Q: What chemical problem does this site pose for a nanobody?

A: The target is a VapC family toxin from a type II toxin-antitoxin system in Myxococcales. The site is largely helical and mixes exposed hydrophobic side chains with positively charged ones, so a binder has to cover greasy surface without leaving nearby charges stranded from water.

Q: Here are the sequences, each numbered sequentially along its chain, with no antibody numbering scheme.

Target: MRLLLDTCALLWFVDDADQLSATARQQLADGDNEVFVSVASYWEIVIKYHKGRLELPCEPDEWFSAAVAEDALLDVEAPDITALHRLGSPGEHKDPFDRLLIATASRLDLAIVTSDVRFAPYGVKVVW

Starting nanobody: EVQLVESGGGLVQAGGSLRLSCVASGIIDDDNLMAWYRQPPGNERDWVATIIYWPTLYADSVKGRFTVSRDNAKNTLYLQMNSLEPEDTATYYCWDDRNDIWGQGTLVTVSS

What kind of evidence is there?

A: All structures and outcomes here come from computational predictions judged at the interface, and none is measured. The starting nanobody has no reliable predicted placement on the target. Each variant is built on the current lead and compared with it.

Q: What does T50M, in the binder's CDR2, do?

A: It ranks better and becomes the current lead. The nanobody now takes a definite position, with M50 resting against the target's W43 and I81. Methionine is longer than threonine, flexible and nonpolar, which plausibly lets it reach these hydrophobic side chains and fit between them.

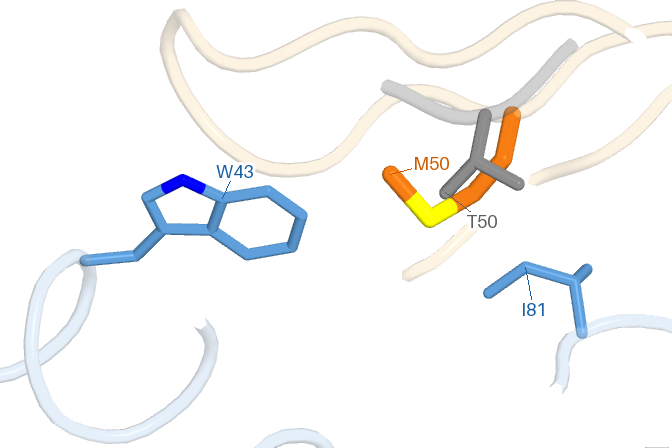
T50M is shown with the target's W43 and I81, with the old side chain in gray, the new one in orange and target residues in blue. Dashes in these pictures mark polar contacts in a single prediction; the text follows the consensus of the predictions, so the two can differ.

Q: And M50I at the same position?

A: That ranks far worse, so M50 stays. The model no longer places the binder with confidence. Hydrophobicity alone is evidently insufficient: isoleucine, like threonine, branches close to the backbone and probably lacks methionine's reach and adaptability.

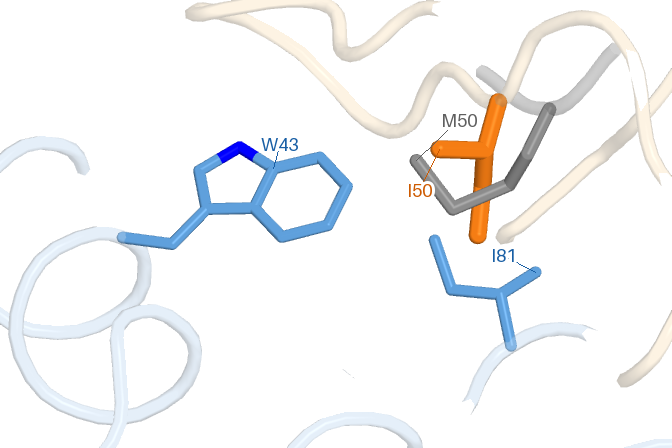
M50I is shown with the target's W43 and I81.

Q: How does P55I, also in CDR2, fare?

A: It ranks better and is carried forward. Proline meets the target's W43, while isoleucine extends to I47 as well. The binder's W54 also reaches that isoleucine, although its L57 leaves the target's I81. A larger aliphatic side chain seems to suit this hydrophobic helix face, and removing proline may also free the loop to adjust.

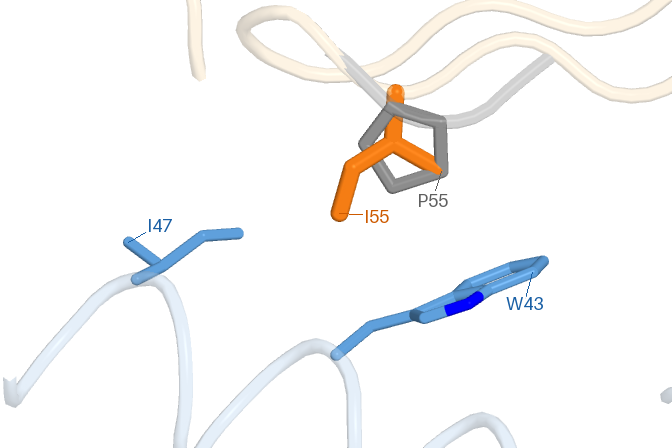
P55I is shown with the target's W43 and I47.

Q: What about I52L/I55T, both in CDR2?

A: The pair ranks worse, and neither is kept. L52 lies against the target's P96 and F97 just as I52 does, and the binder's Y53 gains contact with F97. T55 keeps the target's W43 but loses I47. A smaller, polar side chain on a greasy surface is the likelier cause, though this variant cannot separate the substitutions.

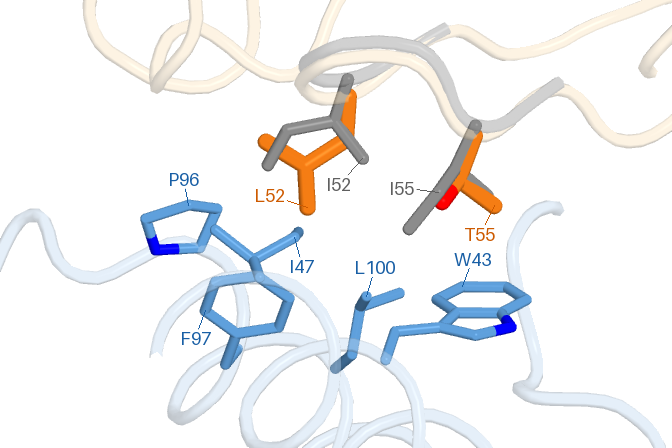
I52L/I55T is shown with the target's W43, I47, P96, F97 and L100.

Q: What happens with I55V alone?

A: It ranks worse, leaving I55 in place. Valine also holds the target's W43 and falls short of I47. Since it is nonpolar, the result suggests that size matters here: proline, threonine and valine all offer less hydrocarbon than isoleucine.

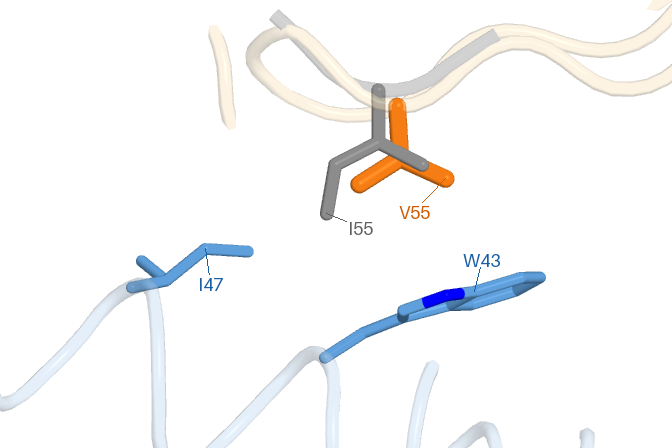
I55V is shown with the target's W43 and I47.

Q: In CDR3, what does D100Q do?

A: This variant ranks better and takes over as the current lead. Aspartate touches the target's G88 and S89 and hydrogen-bonds to the S89 backbone, whereas glutamine simply leans on S89. The binder's Y37 gains the target's T82 but loses a hydrogen bond to H85. The binder's L57 trades the target's W43 for I81, and I55 slips off the target's I47. These mixed changes do not explain the gain, though a neutral amide may be cheaper to shield from water than a carboxylate.

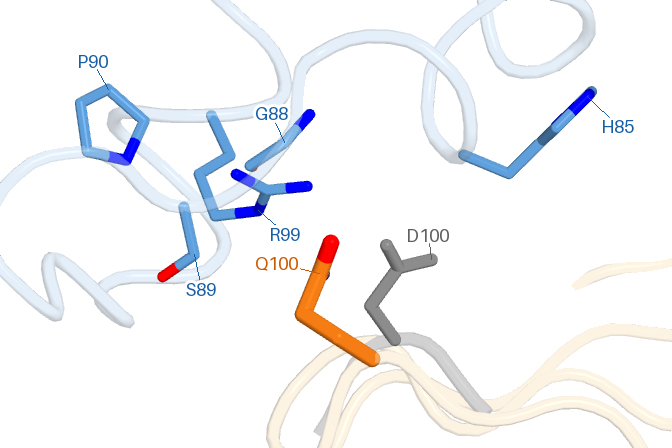
D100Q is shown with the target's H85, G88, S89, P90 and R99.

Q: And Q100G?

A: Glycine ranks worse, so glutamine remains. G100 only grazes the target's S89 and P90. The binder's W54 shifts from the target's V46 to H50, and I55 regains the target's I47. Removing the side chain probably costs useful contact with the target's loop and may loosen CDR3.

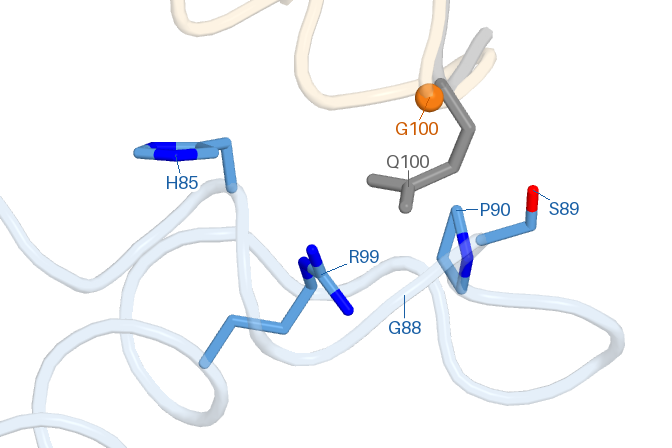
Q100G is shown with the target's H85, G88, S89, P90 and R99.

Q: How about R98H, in the same binder loop?

A: The ranking is essentially unchanged, and the substitution is not adopted. Arginine only brushes the target's K94, while histidine sits more closely against it. Removing a positive charge beside a lysine is chemically reasonable, but brings no clear benefit here.

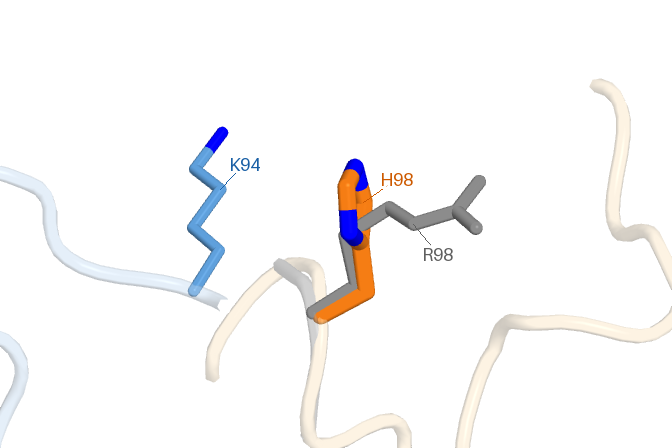
R98H is shown with the target's K94.

Q: What comes of M50L/W54F in CDR2?

A: Together they rank worse and are dropped. L50 retains the target's I81 but loses W43. F54 meets the target's V46 and I47 as tryptophan does, and the binder's Y53 picks up the target's F97. The contacts point toward branched leucine fitting less well than methionine, but the smaller ring could also contribute.

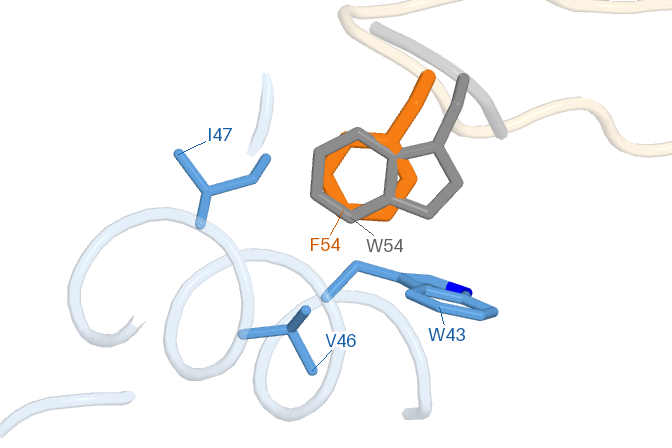
W54F is shown with the target's W43, V46 and I47.

Q: What does Y53M, in CDR2, change?

A: It ranks worse, so tyrosine stays. Both residues touch the target's I47, but methionine cannot replace the hydrogen bond to its K51. The binder's D31 forms a salt bridge with that lysine instead, while L57 loses the target's P79 and I81. Tyrosine probably fits because it offers a ring to the hydrophobic surface and a hydroxyl to the charge beside it.

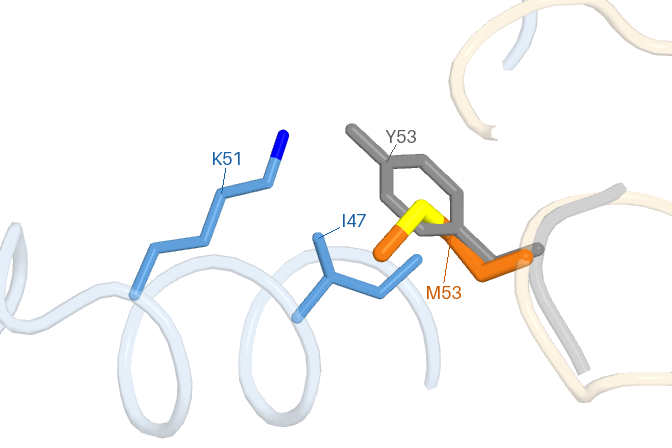
Y53M is shown with the target's I47 and K51.

Q: What about R98A in CDR3?

A: It ranks about level with the current lead, which is retained. Alanine, like arginine, makes only glancing contact with the target's K94. With such different side chains tolerated, this position appears to contribute little by itself.

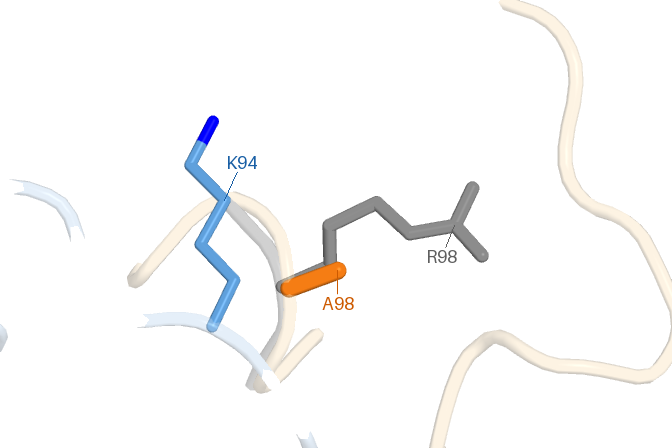
R98A is shown with the target's K94.

Q: And D97Y, next door in the binder?

A: This one ranks far worse and is discarded. Aspartate lies against the target's L84 and forms a salt bridge with R99. Tyrosine touches the target's L84, K94, P96 and R99, hydrogen-bonding to R99 and the K94 backbone, but the charge pair is gone. The binder's L33 loses the target's L84 and L100, and I52 loses the target's P96. The binder's W54, I55 and L57 gain the target's H50, I47 and W43, respectively. The bulky ring seems to displace its neighbours, and its broader contact does not make up for the losses.

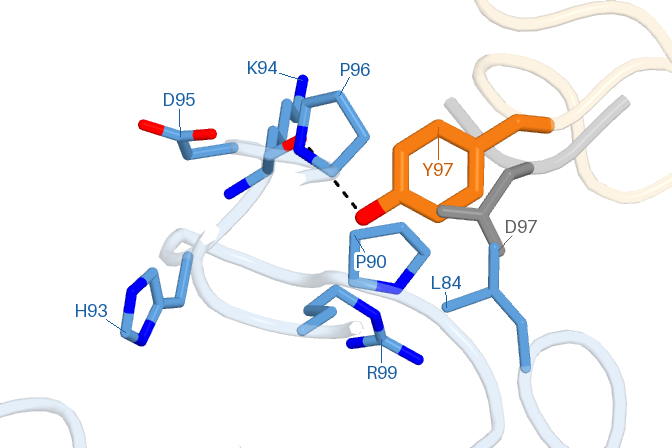
D97Y is shown with the target's L84, K94, P96, R99 and nearby residues.

Q: How does D97S compare with the current lead?

A: It too ranks far worse, and D97 is kept. Serine just skims the target's P96, losing both L84 and the salt bridge to R99. The binder's I55, W95 and Q100 gain the target's I47, L84 and G88, respectively, while W54 loses the target's V46. Since a small and a large neutral residue both fare badly, the missing negative charge is the likeliest common cause.

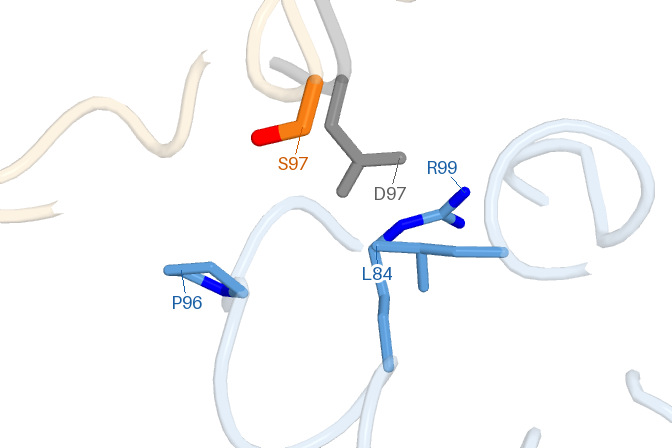
D97S is shown with the target's L84, P96 and R99.

Q: What happens with I52L/R98H, spanning CDR2 and CDR3?

A: The combination ranks better, and both substitutions enter the current lead. L52 keeps the target's P96 and F97, and H98 settles against the target's K94. The binder's Y53 gains the target's F97, L57 moves from the target's I81 to W43, and M50 lets go of that tryptophan. R98H alone makes no clear difference, so the benefit may come from leucine's shape or from the pairing. I52L is never tested alone, which leaves the credit unresolved.

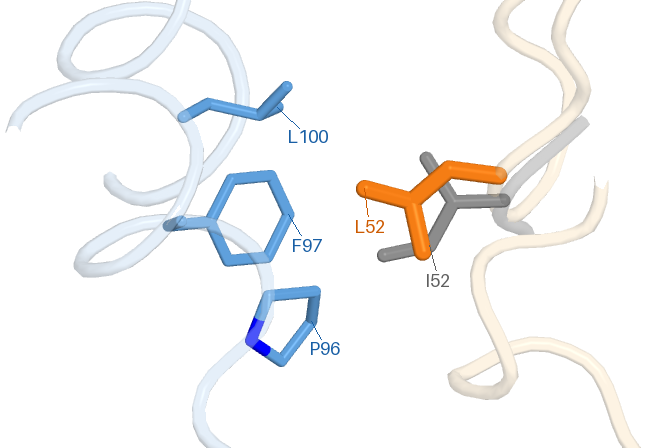
I52L is shown with the target's P96, F97 and L100.

Q: How does W95M/Q100D, in CDR3, turn out?

A: It ranks worse, and the current lead stands. The binder's W95 rests on the target's H85, whereas methionine finds no lasting contact. D100 has only a faint touch on the target's S89. Losing a broad ring against histidine could matter, but this variant also reverses the favorable D100Q, so either substitution may be responsible.

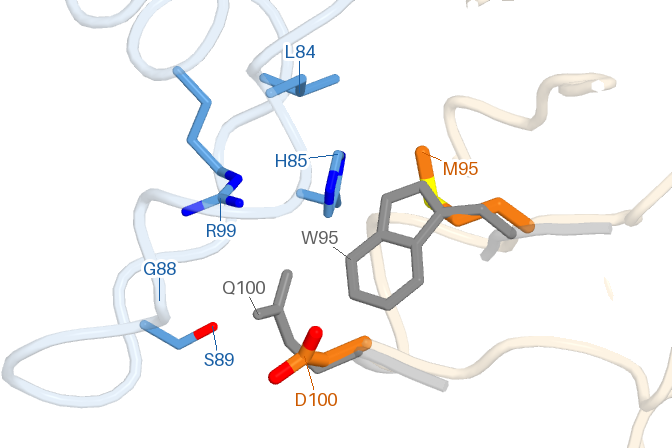
W95M/Q100D is shown with the target's L84, H85, G88, S89 and R99.

Q: What does W54G do in CDR2?

A: The ranking barely moves, and W54 is retained. Tryptophan covers the target's V46 and I47, while glycine makes no consistent contact. The contacts do not explain this tolerance, but the ring appears dispensable. That adds some suspicion to M50L in the earlier M50L/W54F pair, although the background differs.

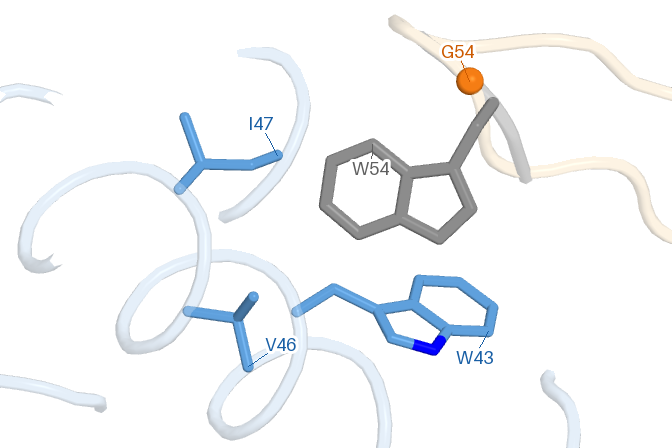
W54G is shown with the target's W43, V46 and I47.

Q: And A35V/L57M, in CDR1 and CDR2?

A: They rank about the same as the current lead and are not carried forward. V35 meets the target's I81, which alanine hardly reaches, and M57 adds the target's A78 to W43 and P79. The binder's Y37 hydrogen-bonds to the target's H85, M50 regains the target's W43, and D97 sits closer against the target's R99. Why the added contacts bring no gain is unclear.

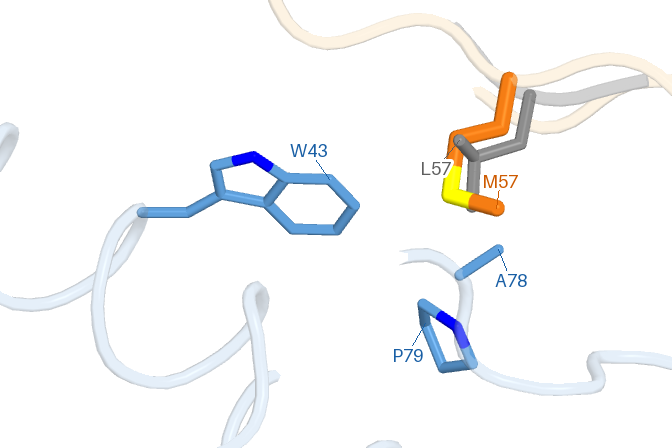
L57M is shown with the target's W43, A78 and P79.

Q: Which design is best overall?

A: The one carrying T50M/I52L/P55I/R98H/D100Q. It ranks far better than the start, and its interface is predicted with confidence.

Final nanobody: EVQLVESGGGLVQAGGSLRLSCVASGIIDDDNLMAWYRQPPGNERDWVAMILYWITLYADSVKGRFTVSRDNAKNTLYLQMNSLEPEDTATYYCWDDHNQIWGQGTLVTVSS

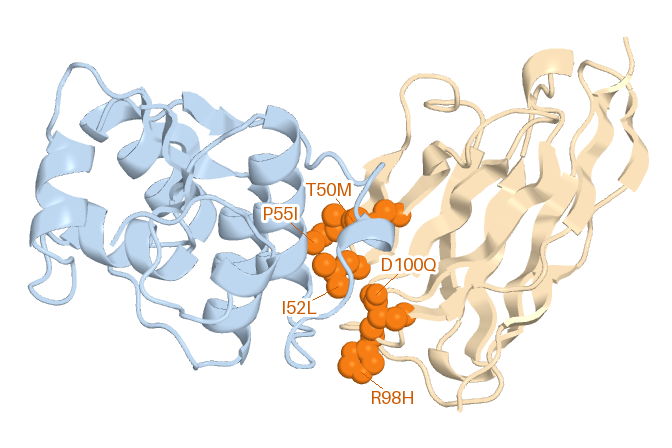
The final complex is shown with the target in pale blue, the binder in pale orange and the side chains that differ from the start as orange spheres.

Q: What does this target want from a binder?

A: The predictions favor hydrophobic cover from CDR2, together with partners for the target's positive charges. In the binder, that means flexible M50 against the target's I81, I55 against its W43, and L52, alongside H98, with the leucine against the target's P96 and F97. The binder's D97 supplies a negative charge for the target's R99, and Y53 offers a ring to the target's I47 and F97 and a hydroxyl to K51. Neutral Q100 is preferred beside the target's S89.

Support comes from the binder's L33 against the target's L84, P96 and L100, from Y37 and W47 near the target's I81, and from W95 and W102 against its H85, though none of these is tested singly. Binder positions 54 and 98 appear tolerant.

In the binder, the predictions disfavor neutral replacements for D97, branched residues at 50, smaller ones at 55, methionine at 53, and glycine or aspartate at 100. Extra contact alone does not reliably improve the ranking.